Reshaping a minibinder against a cupin domain

A tryptophan sat in a loop of the target, just beyond a pair of histidines, and it will be our landmark. The target was a cupin type-2 domain-containing protein, or possibly one domain of it, and the binder had 78 residues.

Here is the target: MIVRRVAEVQEEEITEEGAKGVKKRVLLGPEEGVPNFVMRYFTVSPGGVTPLHSHPWEHEIYILEGKGEVFCGGEREGVEEGAAVFIPPDVLHQIRNTGKSSLQLLCLIPLR

And here is the starting binder: NSLYDYLFRLIMESNKKFSMAEKYILMAEVIKMLDETERELRKLEKAGMTKSSRYKRLAKMQKNLRRMLFKVMGGGNI

This is the structural model for those sequences.
Amino acid sequence: MIVRRVAEVQEEEITEEGAKGVKKRVLLGPEEGVPNFVMRYFTVSPGGVTPLHSHPWEHEIYILEGKGEVFCGGEREGVEEGAAVFIPPDVLHQIRNTGKSSLQLLCLIPLR
Amino acid sequence: NSLYDYLFRLIMESNKKFSMAEKYILMAEVIKMLDETERELRKLEKAGMTKSSRYKRLAKMQKNLRRMLFKVMGGGNI
Repeated sequence: MIVRRVAEVQEEEITEEGAKGVKKRVLLGPEEGVPNFVMRYFTVSPGGVTPLHSHPWEHEIYILEGKGEVFCGGEREGVEEGAAVFIPPDVLHQIRNTGKSSLQLLCLIPLR
Repeated sequence: NSLYDYLFRLIMESNKKFSMAEKYILMAEVIKMLDETERELRKLEKAGMTKSSRYKRLAKMQKNLRRMLFKVMGGGNI
């Protein structure tokens, strides 16, 4: 059994082109020996955005705090604390912080 | 094996950016190796050989193959 507290996990700034004000923590990933999923914690500062991109894996996202907008495949949807978001593989997407406080979310991706 | 060593250097030690097509190919190849490695580990576990040098090398390889997959995926970008 592995237990990690978010404060103990190294924070990394996302530097991919197009990202603004996004920080990441890999809560449970390959270093912990996870076989199927990687659990990540993200913060997006006010006015911040994730990269606008697509890739061959999906996201499952849960909004922990704050307000945002999800762009996905030409659609836009407002999200808030308690929203769960599925982003299909190979679909162009971006998440924007539309609030005045930090947008905080969990994101699961498949390892395979 | 030599393919594993090549892919490890390419994915983990180079600064090369991969196209989406290259990512699909690399992920498929690494997943195939990971499945083979896990199958071998399960055989050794069933045989009670978890302290053998072969088991330890395969366990390290399994961890590295998972790291390679995550690296190809862009390190968990959203």

Every structure and every shift in binding you will hear about was computed, and none was checked by experiment.

The binder's second helix lay along the target's Pro56, our landmark Trp57, and Arg112. Its third helix faced the target's Pro30, Glu31 and Leu111, and its tail reached in among the target's strands. Each variant was built on the running best and compared with it, and only improvements were carried forward.

1. We begin in the second helix with I31T, where the binder's Ile31 had rested against the target's Arg112. The modeled complex suggested that binding was essentially unchanged. Threonine touched the same arginine, so a smaller, more polar side chain apparently served about as well.

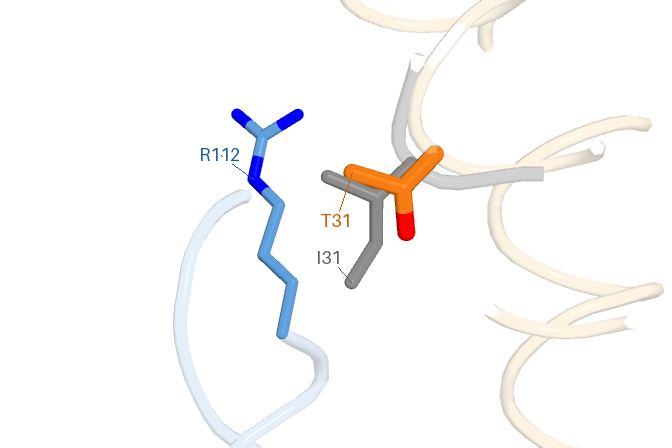
I31T beside the target's Arg112, with the old side chain gray, the new one orange and target residues blue. Throughout, dashed lines are the polar contacts of just the one model drawn; the description keeps to bonds found in a majority of the models.

2. K63E reversed a charge in the third helix. The binder's Lys63 had lain against the target's Glu31, forming a salt bridge and a hydrogen bond to its backbone. Binding-wise, the variant was predicted to be about the same. Glutamate made no lasting contact with the target, which suggests that the lysine's bonds had contributed little.

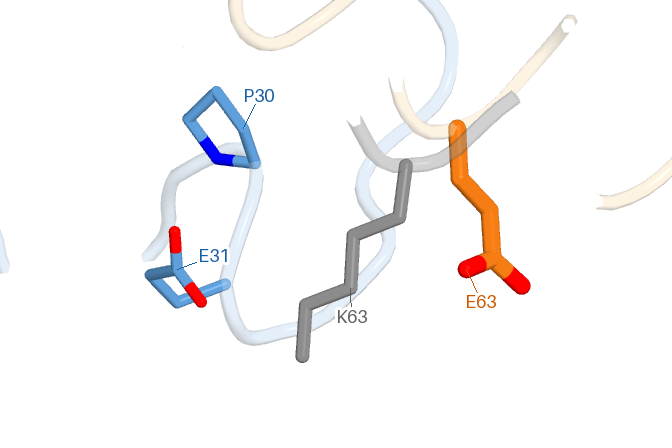
K63E with the target's Pro30 and Glu31.

3. In D35I/L69I, the binder's Asp35 had been salt-bridged to the target's Arg112, and Leu69 had leaned on the target's Leu111. With both changes present, the binder's hold was expected to stay much as it was. Ile35 only grazed the arginine, while Ile69 kept the leucine contact. The salt bridge looked dispensable, perhaps because the binder's Glu38 also paired with Arg112.

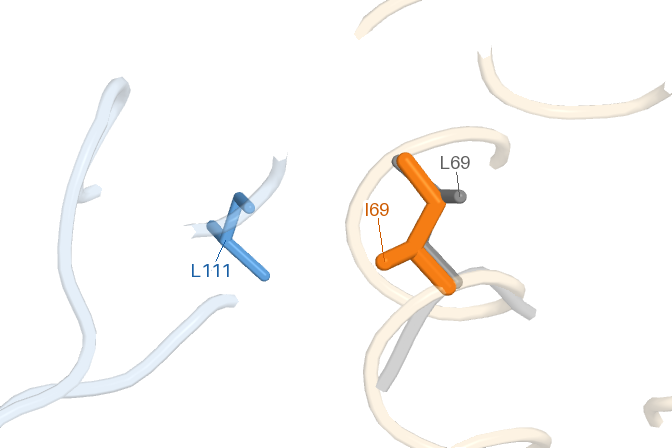
L69I next to the target's Leu111.

4. G74D added a side chain at the start of the tail, where the binder's Gly74 had no regular partner. It was predicted to be favorable for binding, and became the running best. Asp74 merely brushed the target's Lys24. Along the tail, Gly76 gained a backbone hydrogen bond to the target's Trp57, while Ile78 lost touch with the target's His59 and Ile61. The tail may have settled differently, but these contacts do not clearly explain the gain.

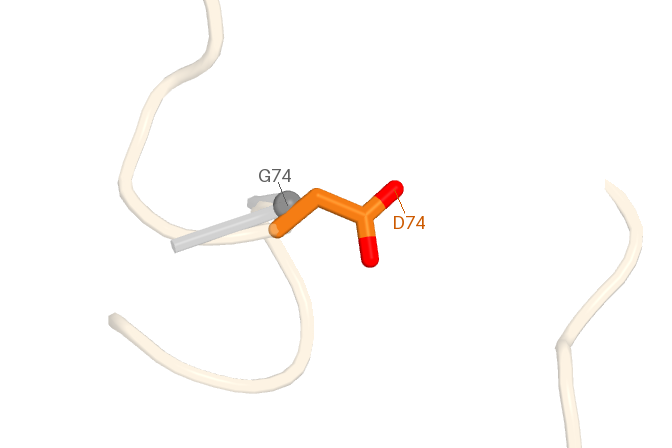
G74D, with no target residue near enough to be drawn.

5. Next came N77S. In the running best, the binder's Asn77 lay against the target's His53 and Trp57, its backbone hydrogen-bonded to the target's Arg40. With serine, the modeled complex seemed more tightly bound, and the change was kept alongside G74D. Ser77 preserved the Arg40 bond and hydrogen-bonded to the target's Glu16. A short, neutral, polar side chain probably fitted this polar spot more easily.

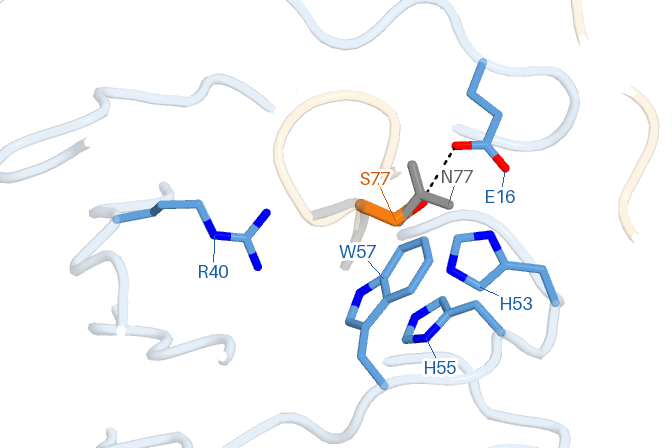
N77S among the target's Glu16, Arg40, His53, His55 and Trp57.

6. The binder was then altered by G76L/S77D. Its Gly76 had made backbone hydrogen bonds to the target's Arg40 and Trp57, and Ser77 had bonded to Glu16 and Arg40. The predicted grip was greatly loosened. Leu76 touched Trp57 but lost both backbone bonds, and Asp77 formed a salt bridge with Arg40 while sitting near the like charge of Glu16. Losing glycine's flexibility or bringing two acids together could each have been costly.

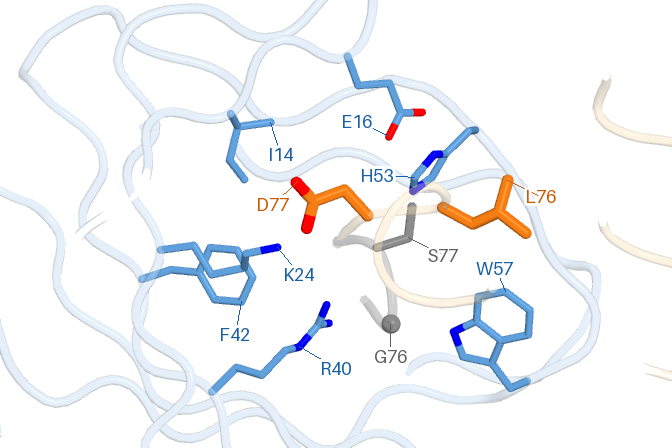
G76L/S77D with the target's Ile14, Glu16, Lys24, Arg40, Phe42, His53 and Trp57.

7. I78K changed the binder's tip, where Ile78 had nestled against the target's Phe42, Thr50 and Cys107. The model suggested looser binding. Lysine found no stable partner, and the binder's Gly75 and Gly76 lost backbone bonds to the target's Arg40, even as Asp74 gained salt bridges. A charge was presumably unwelcome in this largely nonpolar pocket, leaving the tail without its anchor.

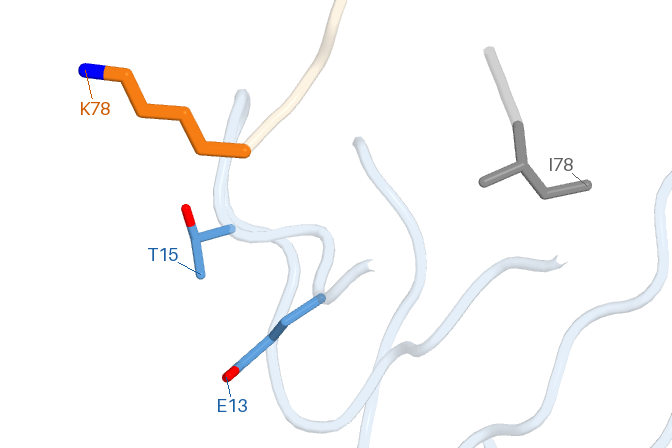
I78K, with the old binder laid onto the new pose and the target's Glu13 and Thr15 drawn.

8. F70Y added a hydroxyl to the binder's Phe70, which had been surrounded by the target's Val26, Pro30, Val38, Arg40, Ile109 and Leu111. For binding, the variant was predicted to be impaired. Tyrosine lost Val26 and Leu111, and the binder's Gly76 lost its bond to Arg40. The hydroxyl found no hydrogen-bond partner on the target, and likely disturbed a snug, greasy seat.

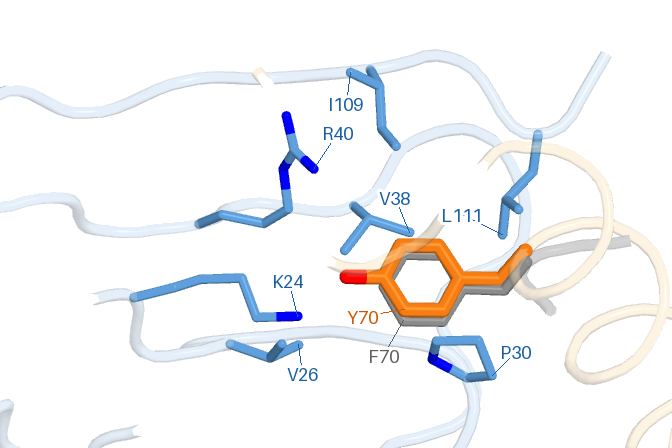
F70Y amid the target's Lys24, Val26, Pro30, Val38, Arg40, Ile109 and Leu111.

9. Back in the second helix, Y24M replaced a tyrosine that had covered the target's Pro56 and hydrogen-bonded to its Asp90. Given methionine there, the binder was expected to hold on about equally well. Met24 kept the proline contact without the hydrogen bond, so neither that bond nor the ring seemed essential.

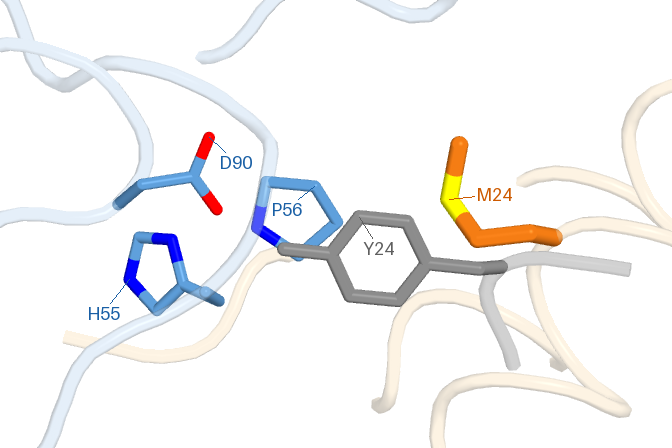
Y24M near the target's His55, Pro56 and Asp90.

10. E38K reversed the charge of the binder's Glu38, which had formed a salt bridge with the target's Arg112. The change was computed to be unfavorable for binding. Lys38 now sat close to the arginine, so attraction had probably become repulsion. Compare K63E, where the reversed charge made no steady contact and was tolerated.

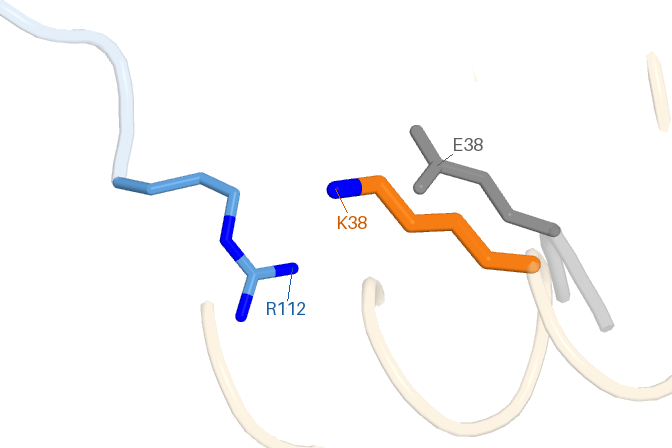
E38K facing the target's Arg112.

11. R67Y/S77A changed two polar residues: the binder's Arg67 had paired with the target's Glu31, and Ser77 had bonded to the target's Glu16 and Arg40. With these changes, the predicted complex seemed more loosely bound. Tyr67 lay on Pro30 and hydrogen-bonded to Glu31, while Ala77 touched the target's Ile14 and Pro51. Both Ala77 and the binder's Gly75 lacked the earlier backbone bonds to Arg40. The lost salt bridge or the rearranged tail could have been responsible.

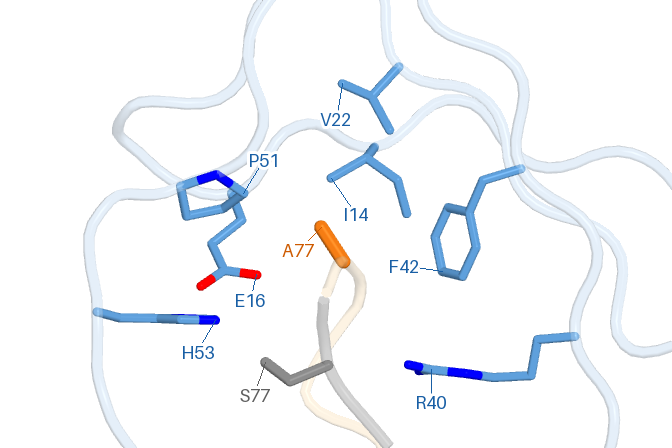
S77A with the target's Ile14, Glu16, Val22, Arg40, Phe42, Pro51 and His53.

12. The binder was next modified by M20N, at a methionine that had touched the target's His55. Its computed grip stayed about as it was. Asparagine hydrogen-bonded to the backbone of the target's Ser54, apparently an even trade. The binder's Asp35 also lost its salt bridge, again with no evident net cost.

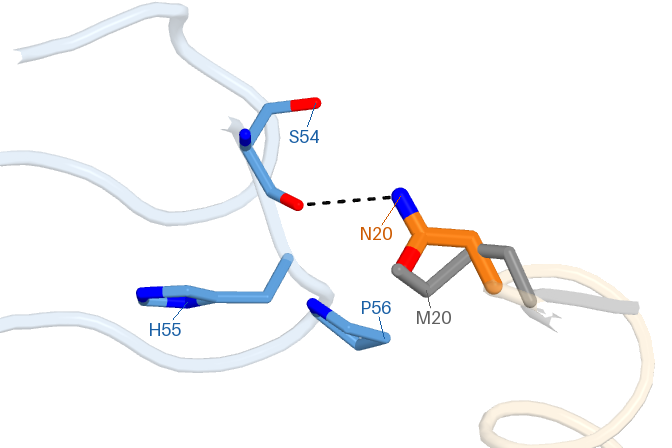
M20N alongside the target's Ser54, His55 and Pro56.

13. L34F enlarged the binder's Leu34, which had rested on the target's Arg112. The modeled complex pointed to weaker binding. Phenylalanine touched the same arginine and gained no partner, while the binder's Lys63 stopped pressing on the target's Glu31. The ring may have nudged the helices, though the contacts say little about why.

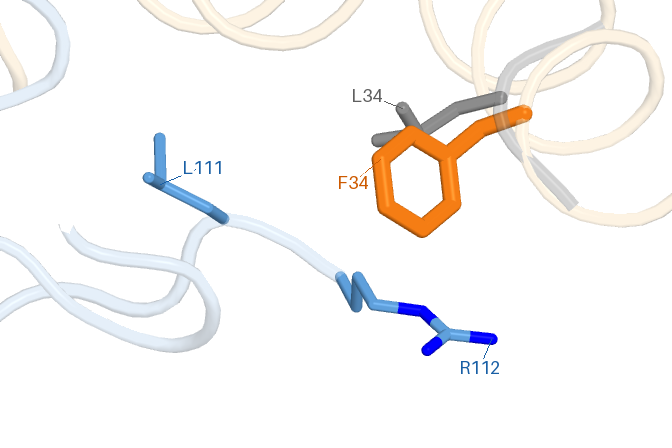
L34F by the target's Leu111 and Arg112.

14. M73Y put a ring at the end of the third helix, where the binder's Met73 had lain against the target's Trp57. In predicted binding, this variant was severely impaired. Yet tyrosine kept Trp57 and reached the target's Pro110 and Leu111, hydrogen-bonding to their backbones. Meanwhile, the binder's Gly75 lost its bond to the target's Arg40. A rigid ring perhaps fitted only at its neighbors' expense, so added contacts were no guarantee.

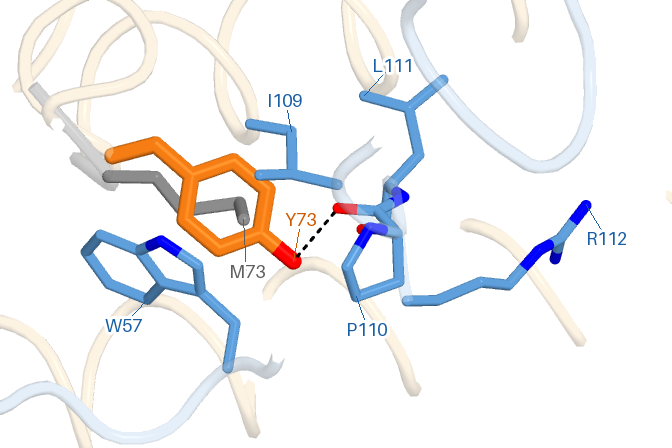
M73Y with the target's Trp57, Ile109, Pro110, Leu111 and Arg112.

15. R67E/I78T replaced the binder's Arg67, salt-bridged to the target's Glu31, and Ile78, seated against the target's Phe42, Thr50 and Cys107. With both in place, the hold was expected to loosen sharply. Glu67 touched only the target's Pro30. Thr78 kept Phe42 but left Thr50 and Cys107 for Ile14 and Pro51, with hydrogen bonds to the target's Arg40 and His53. As with lysine, a more polar tip seemed to suit the pocket poorly, although the lost salt bridge may share the blame.

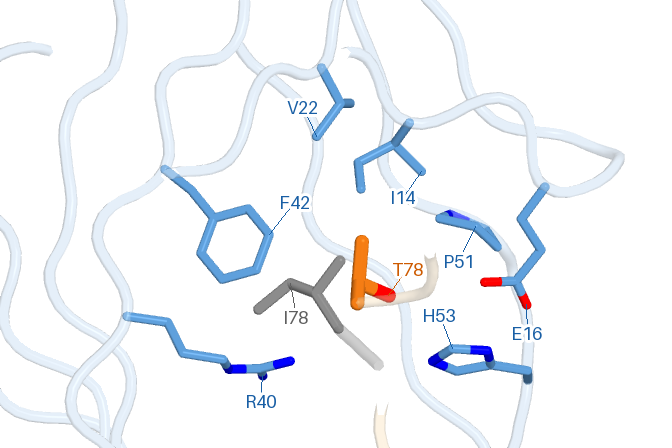
I78T among the target's Ile14, Glu16, Val22, Arg40, Phe42, Pro51 and His53.

16. In R66L/G75D, the binder's Arg66 had touched the target's Pro35, and the backbone of Gly75 had bonded to the target's Lys24 and Arg40. The pair was predicted to be unfavorable for binding. Leu66 met the target's Pro30 and Leu111 instead. Asp75 lost both backbone bonds and approached the target's negative Glu16, while the binder's Ile78 slipped off the target's Cys107. A disturbed tail is a plausible cause, but neither change was tried alone.

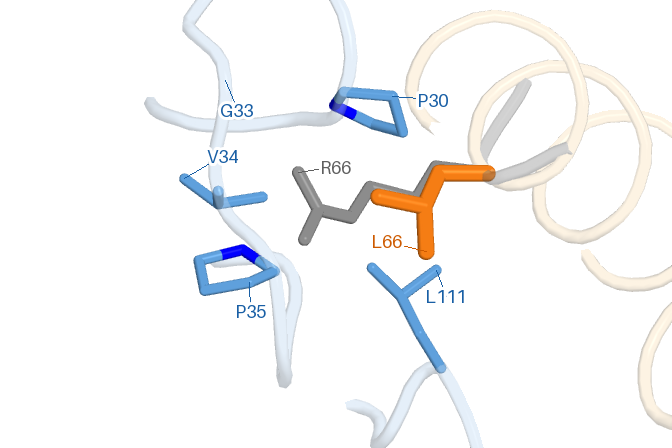
R66L with the target's Pro30, Gly33, Val34, Pro35 and Leu111.

17. Y24R/I31R revisited the binder's Tyr24, which met the target's Pro56 and Asp90, and Ile31, which met the target's Arg112. With the two arginines, the modeled complex seemed more tightly bound, and this became the running best. Arg24 kept Pro56 and formed a salt bridge with Asp90. Arg31 lay along Arg112 and hydrogen-bonded to its backbone, despite their like charges. Long side chains with charged tips may have combined packing with polar bonds, though we cannot say which change mattered more.

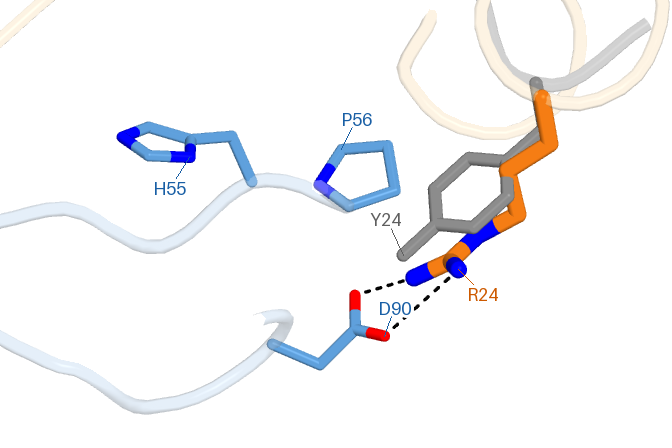
Y24R beside the target's His55, Pro56 and Asp90.

That variant was the overall best, carrying Y24R/I31R/G74D/N77S. It was predicted to bind far better than the starting design, and its interface was modeled with confidence.

Here is its sequence: NSLYDYLFRLIMESNKKFSMAEKRILMAEVRKMLDETERELRKLEKAGMTKSSRYKRLAKMQKNLRRMLFKVMDGGSI

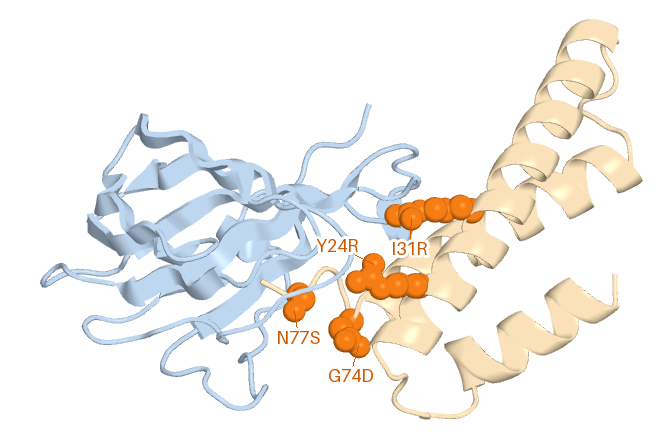
The whole final complex, with the target pale blue, the binder pale orange and the side chains that differ from the start as orange spheres.

So what does this target want from a binder? The predictions favored nonpolar anchors of the right size: Phe70 in the patch around the target's Val26, Val38 and Ile109, flexible Met73 against its Trp57, and Ile78 in the pocket by its Phe42 and Cys107. They favored a tail with Asp74, then Gly75 and Gly76 offering their backbones to the target's Arg40, then a small polar Ser77, which in the final model bonded to the target's His53.

On the helices, the predictions favored Arg24 and Arg31 together, facing the target's Asp90 and Arg112, with Leu34 and Glu38 retained. Arg67 looked worth keeping opposite the target's Glu31, though it was only ever changed in pairs. Binder positions 20, 35, 63 and 69 tolerated the replacements tried.

The predictions argued against tyrosine at binder positions 70 and 73, phenylalanine at 34, and lysine at 38 or 78. Less certainly, since they came from paired changes, they also argued against replacing the glycines at 75 and 76, making the tip polar, or placing an acid near the target's Glu16.